# Fitting a helical minibinder to a probable ketosteroid isomerase

A surface that mixes greasy side chains with charged ones poses a chemical problem: a binder must cover the nonpolar patches without stranding polar groups away from water. Here that surface belongs to a probable ketosteroid isomerase from Cyanophyceae, and the binder is a 68-residue minibinder that approaches it with two helices and a loop.

Target sequence: MILKKNMSIETTISEYYNSLAAMNPQGWLDSLAEDAAIYDPVGKPALNPEKDSEKLFTILTKFYSKFEIERESLFIVNHEAAVKWKMTVISKNGKEANAEGITTFKLNEAGKITEVKAYWDENQLKSQLM

Starting binder: MKSRRSARGGAMASLSFFVVLALPGIYAYLEEVREAARSGSVSSEEIEEMVEEVREALEELFEIERDQ

Computed backbone of the complex, before any changes:
């Protein structure tokens, strides 16, 4: 049961990241609980996924040709997970930027993400793109 | 535009995430527009289209603010 639960949690987290990379708002929303709160980065106000998903993916599609997250490590304990990641973005004008961070996830008993907290410094992107 | 509205705490709260992704992307695109205009590598009509895309993106960011 623990291995099947961890596979379900890993699958949900994969759906979250793969949907962002594929610029797929429905897949991204499917990984999230209705009341999910996304703190990305931590220290900023929470994103409301249902309300904000269309604008998020419009921006990603309009201004980025590549948005990729490589998950270097994944640790699952109970209904929580921590991911160490590296991000690569390429803007439509060909500029490349890289960032890294750690993100924690909380999931409910239905296996949907209820909280995302992304620990990274946004200046990594700003300094390379701006 | 919506100068008579009260505070929009919820919309401002959500906008910060989009600012992290949106502003660097818009900035990079604006640099491309500026170089295209300076070099003459694209037509005036193409530059106008590029500028319109920037304007639309900024309006989308502010529309999120309006939906409080």
């Amino acid at each position: 049961m623990i291995l099947k639960k961890n596979m379900s949690i890993e699958t949900t987290i994969s759906e979250y990241y793969n949907s962002l990379a594929a610029m797929n708002p429905q897949g991204w929303l499917d990984s999230l609980a209705e009341d999910a709160a996304i703190y990305d980065p931590v220290g900023k106000p929470a994103l409301n996924p249902e309300k904000d998903s269309e604008k998020l993916f419009t921006i990603l599609t309009k201004f980025y040709s590549k948005f990729e997250i490589e998950r270097e490590s994944l640790f699952i304990v109970n209904h929580e997970a921590a991911v160490k990641w590296k991000m690569t973005v390429i803007s439509k004008n060909g500029k490349e930027a890289n960032a890294e961070g750690i993100t924690t996830f909380k999931l409910n008993e239905a296996g949907k993400i209820t909280e995302v907290k992304a620990y990274w410094d946004e200046n990594q992107l700003k300094s390379q793109l701006m | 535009m919506k100068s008579r509205r009260s505070a929009r705490g919820g919309a401002m709260a959500s906008l910060s995430f989009f600012v992290v992704l949106a502003l660097p992307g818009i900035y990079a695109y604006l640099e491309e527009v500026r170089e295209a205009a300076r070099s003459g590598s694209v037509s005036s009509e193409e530059i106008e289209e590029m500028v319109e895309e920037v304007r639309e993106a900024l309006e989308e960011l502010f529309e999120i603010e309006r939906d409080q």

All structures and effects come from computational prediction, with no experimental measurement. Each mutant is built on the running best and compared with it. Mutations are always in the binder, and target residues are identified as such.

## The first helix and its neighbors

The first mutant has aspartate in place of Glu32, which rests against target Asn93, and proline in place of Ser44, which has no regular partner. It is predicted to keep the affinity of the starting design, which remains the running best. Asp32 still reaches target Asn93, and Pro44 stays out of the interface.

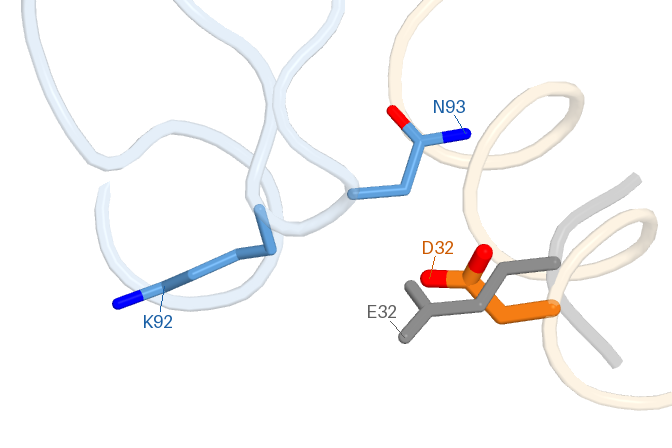
Aspartate in place of Glu32 near target Lys92 and Asn93, with the old side chain gray, the new one orange and target residues blue. Dashes in these pictures mark polar contacts in a single prediction; some don't hold up in repeat predictions, and the text doesn't count them.

Next come arginine in place of Ala22, which touches target Ile59, and alanine in place of Gly25, whose backbone hydrogen-bonds to target Tyr64. The mutant is classed as affinity-reducing in the prediction and is set aside. No reliable bound arrangement emerges. Both mutations add bulk close to the target, so either may crowd it.

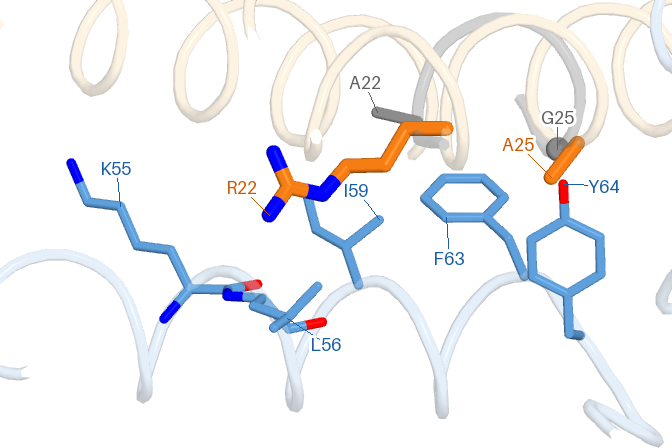
Arginine in place of Ala22 and alanine in place of Gly25, with target Ile59, Phe63 and Tyr64.

Now consider leucine in place of Pro24, which lies against target Leu129 and Met130, with isoleucine in place of Glu53, which grazes target Lys62 and Phe63. This variant is modelled to engage the target more strongly and becomes the running best. Leu24 adds target Leu125 and Lys126 to its partners, Ile53 settles against target Phe63, and binder Phe17 shifts onto target Phe67, Met87 and Trp120. Either mutation could help by covering more nonpolar surface, and removing proline may also steady the helix.

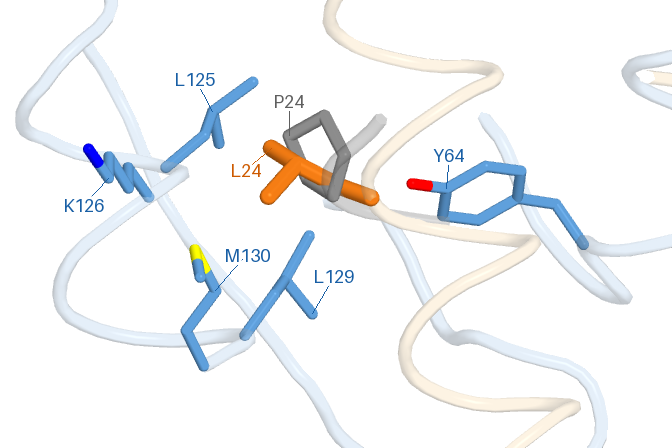
Leucine in place of Pro24, with target Leu125, Lys126, Leu129 and Met130.

Alanine in place of Val19, which just brushes target Leu56, is paired with histidine in place of Tyr29, which leans on target Phe63. Affinity is expected to hold about level, and the running best stands. Ala19 has no lasting contact, while His29 keeps its predecessor's partner, suggesting that a smaller ring suffices.

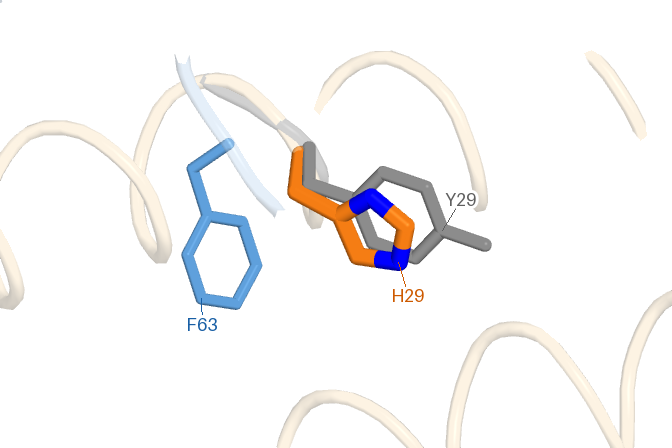
Histidine in place of Tyr29 beside target Phe63.

## Contacts along both helices

The following mutant has glutamate in place of Met12, which has no consistent partner, and valine in place of Glu60, which skims target Lys55 and Ile59. Its predicted classification is affinity-neutral, and it is not kept. Glu12 remains free, and Val60 sits more firmly on both target residues without evident benefit.

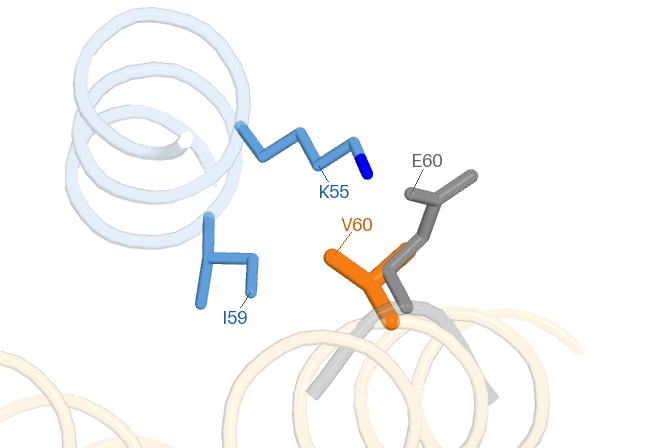
Valine in place of Glu60, with target Lys55 and Ile59.

Valine in place of Leu24 alters the contact with target Leu125, Lys126, Leu129 and Met130, while glutamate in place of Ile64 alters that with target Asp52, Lys55 and Leu56. The variant is computed to bind less strongly and is dropped. Its position on the target is uncertain. Valine may reach too little of its patch, or Glu64 may be repelled by target Asp52.

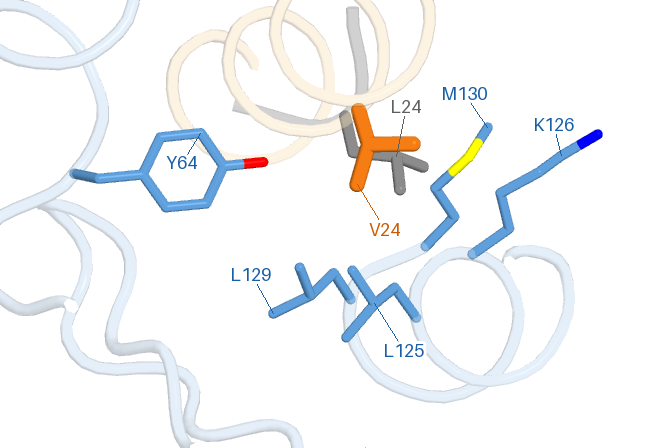
Valine in place of Leu24, with target Leu125, Lys126, Leu129 and Met130.

Take arginine in place of Leu15, a loop residue whose backbone hydrogen-bonds to target Lys44, and phenylalanine in place of Ile26, which touches target Phe63. This mutant is predicted to lose a great deal of affinity and is discarded. It yields no trustworthy complex. Charge repulsion from target Lys44 and crowding by the new ring are both plausible causes.

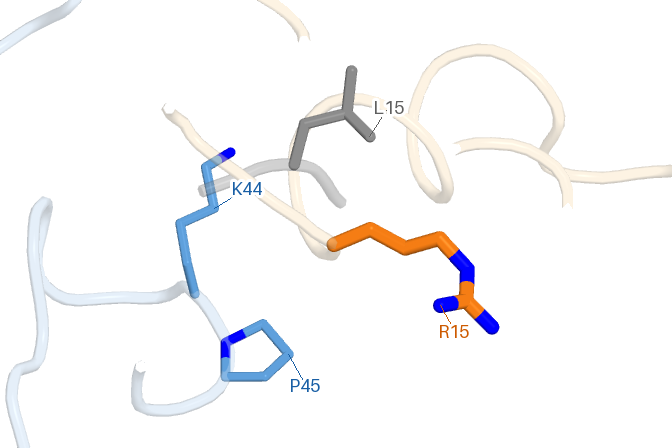
Arginine in place of Leu15, near target Lys44 and Pro45.

Lysine in place of Leu21 comes with leucine in place of Tyr29. Leu21 nestles against target Leu60 and Tyr64, its backbone hydrogen-bonding to the latter, and Tyr29 meets target Phe63. The pair is computed to be strongly affinity-reducing and is not retained. No dependable structure results. Burying a charge at 21 is probably costly, though losing the ring at 29 may contribute.

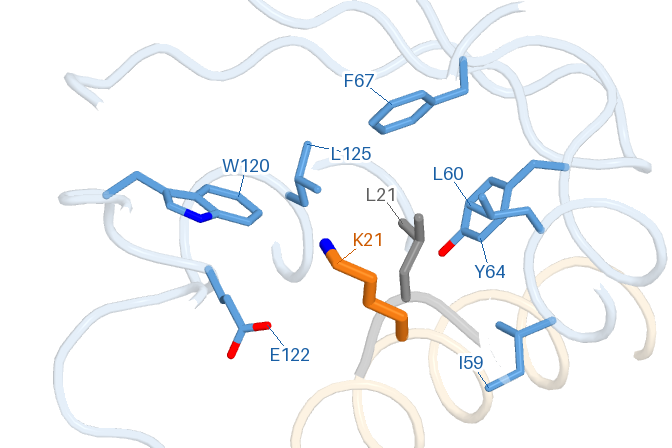
Lysine in place of Leu21, among target Leu60, Tyr64, Phe67 and Leu125.

## The loop and the second helix

A single mutation puts glycine in place of Leu15, the residue linked through its backbone to target Lys44. The variant is predicted to engage the target more strongly and becomes the running best. The hydrogen bond persists, so the contacts do not explain the gain. Glycine may let the loop adopt a less strained shape.

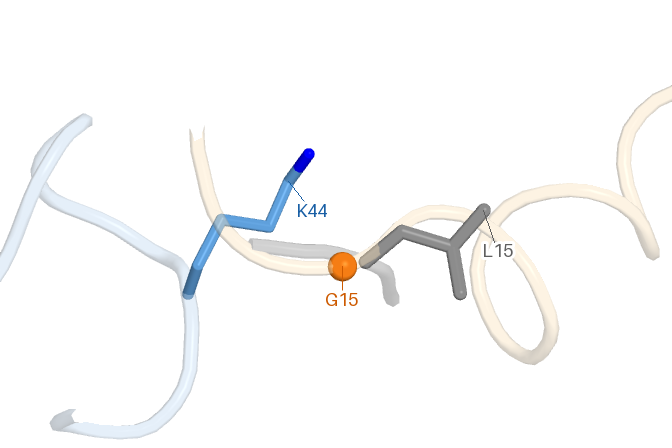
Glycine in place of Leu15 beside target Lys44.

Tyrosine in place of Leu61, which rests on target Ile59, accompanies leucine in place of Gln68, which lightly touches target Ala46 and Leu47. A large loss of affinity is expected, so neither is kept. Leu68 lies against target Leu47, and binder Ala22 regains target Ile59, but Tyr61 hardly reaches that isoleucine. The ring may fit poorly, although the two effects cannot be separated.

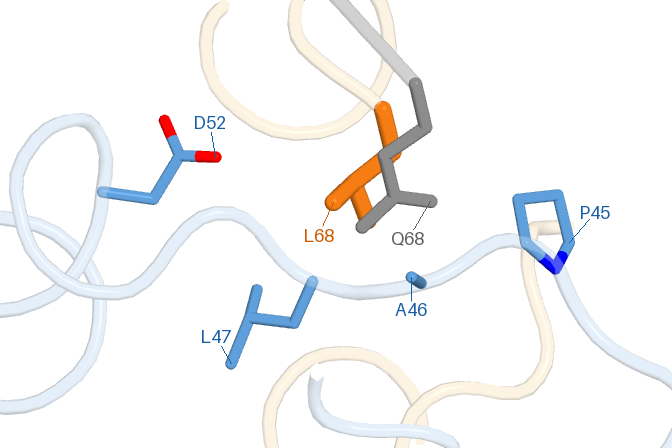
Leucine in place of Gln68, with target Pro45, Ala46, Leu47 and Asp52.

Methionine in place of Leu61 changes the same contact with target Ile59 on its own. The modelled classification is affinity-reducing, and leucine stays. Met61 touches both target Leu56 and Ile59, so an extra contact is no guarantee of improvement. Leucine's compact, branched shape may fit better than either a flexible chain or a ring.

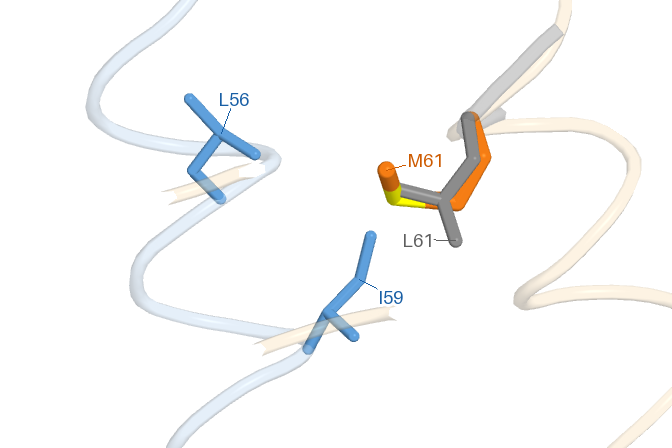
Methionine in place of Leu61, with target Leu56 and Ile59.

## The face of the first helix

Another single mutation puts glutamate in place of Leu21, now in contact with target Leu60, Tyr64 and Val89. This variant is predicted to bind far less strongly and is set aside. No convincing complex forms. Together with the lysine mutant, it suggests that this nonpolar pocket accepts neither sign of charge.

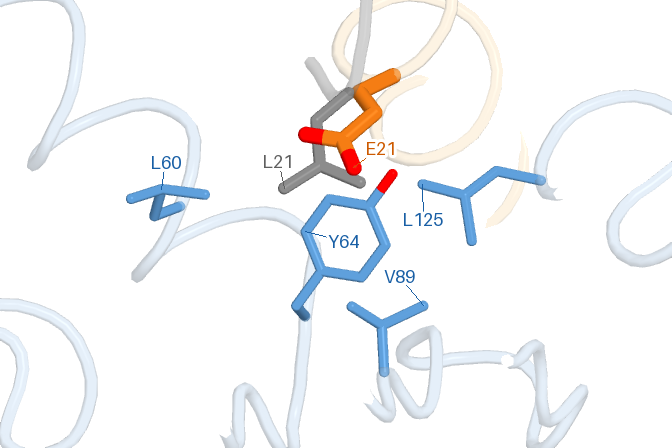
Glutamate in place of Leu21, with target Leu60, Tyr64, Val89 and Leu125.

Serine in place of Phe17 is combined with threonine in place of Val20. Phe17 touches target Asp40, Phe67, Met87 and Trp120 and shares a backbone hydrogen bond with that aspartate, while Val20 lies against target Glu122. The mutant is expected to gain affinity and becomes the running best. Ser17 keeps the backbone bond and the contact with target Trp120, and adds a hydrogen bond to target Asp40. Thr20 hydrogen-bonds to target Lys44 and Glu122. Small hydroxyl groups probably satisfy these charged neighbors well enough to offset the lost nonpolar contacts, though neither mutation is tested alone.

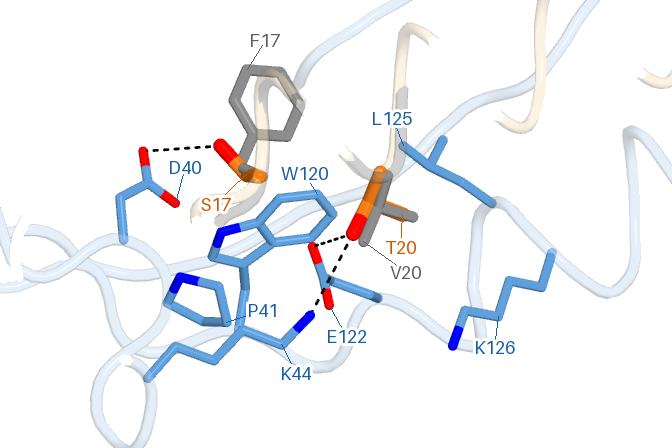
Serine in place of Phe17 and threonine in place of Val20, with target Asp40, Lys44, Trp120 and Glu122.

Valine in place of Ala28, whose backbone hydrogen-bonds to target Asn93, is joined by aspartate in place of Glu32, which touches the same asparagine. The prediction classes this mutant as affinity-enhancing, and it becomes the running best. Val28 trades the backbone bond for contact with target Lys95 and Leu129, while Asp32 now hydrogen-bonds to target Asn93. Since aspartate made little difference earlier, valine may supply the gain, or the two may cooperate.

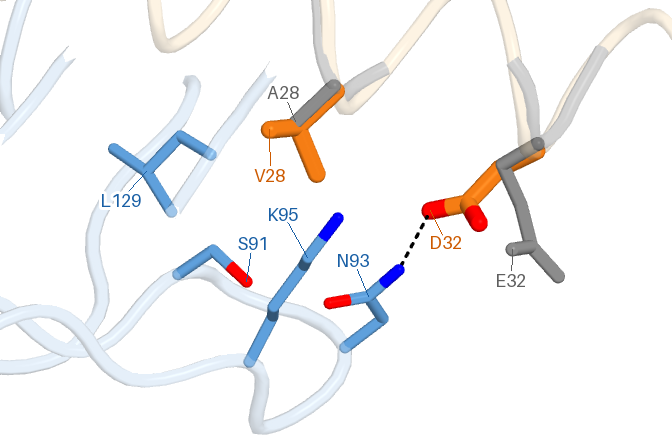
Valine in place of Ala28 and aspartate in place of Glu32, with target Asn93, Lys95 and Leu129.

## The margins of the interface

Alanine in place of Ser14, which grazes target Pro45, comes with threonine in place of Ser41, which has no stable contact. The variant is modelled to bind about as strongly as the running best, which stays unchanged. Neither new residue holds on to the target, consistent with peripheral roles.

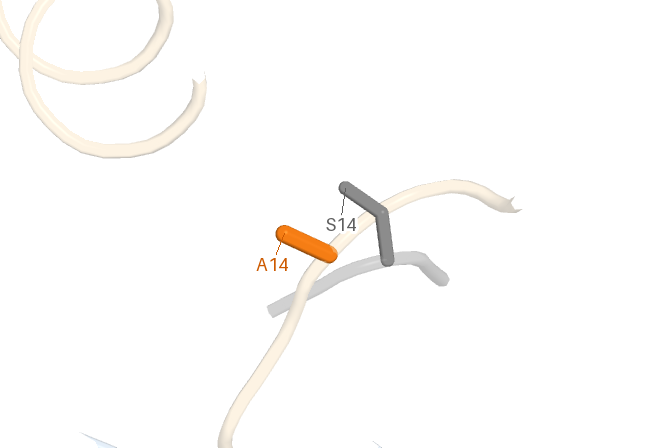
Alanine in place of Ser14, with no target residue close enough to draw.

Glutamine in place of Val54, which has no regular target partner, is paired with isoleucine in place of Glu60, now against target Ile59. This mutant is predicted to lose affinity and is not kept. Gln54 brushes target Phe63 and Ile60 adds target Lys55, but binder Ile64 and Asp67 lose packing against target Lys55 and Lys51, respectively. Either mutation may have nudged the second helix.

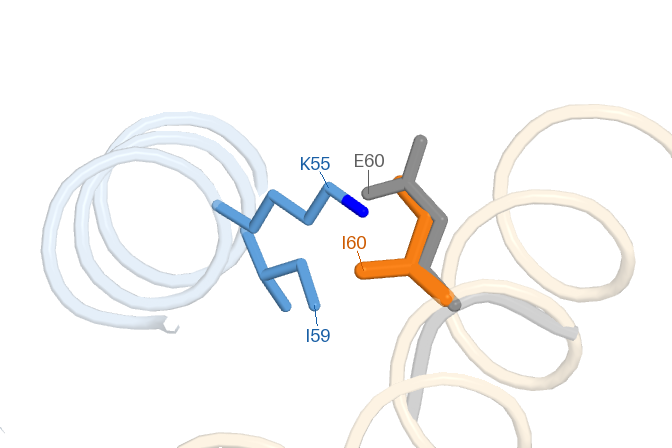
Isoleucine in place of Glu60, with target Lys55 and Ile59.

## What this target wants

The overall best design carries Gly15, Ser17, Thr20, Leu24, Val28, Asp32 and Ile53. Its modelled interface is confident, and it is predicted to bind far better than the starting design.

Final binder: MKSRRSARGGAMASGSSFVTLALLGIYVYLEDVREAARSGSVSSEEIEEMVEIVREALEELFEIERDQ

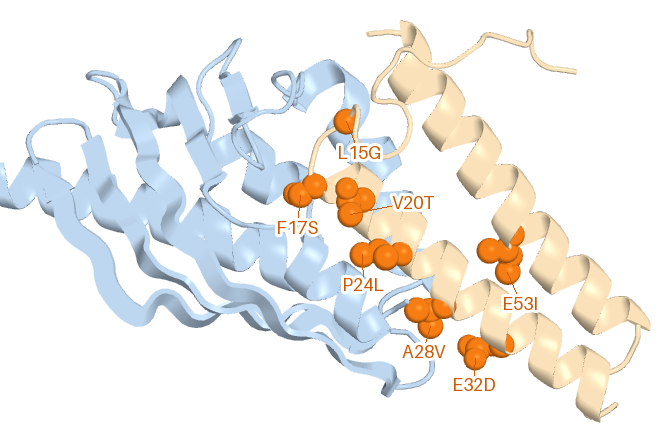
The final complex, with the target pale blue, the binder pale orange and side chains that differ from the start as orange spheres.

The predictions favor a nonpolar center. Binder Leu21 sits against target Tyr64 and Leu125, Leu24 and Val28 meet the helix bearing target Leu129, and Leu61 and Ile64 cover the helix bearing target Leu56 and Ile59. Binder Ile26, Tyr29, Ile53 and Ala57 surround target Phe63. Phe18, never varied, contacts target Leu20, Trp28, Leu56 and Phe57.

Where the target turns polar, the predictions favor short hydrogen-bonding side chains: binder Ser17 for target Asp40, Thr20 for target Glu122 and Asp32 for target Asn93. Glycine suits loop position 15.

The clearest things to avoid are charge at binder position 21 and methionine at 61. Paired mutations also argue, less certainly, against added bulk at 22, 25, 26 or 61, a shorter side chain at 24, and charge at 15 or 64. Extra nonpolar contact at position 60 brings no predicted gain.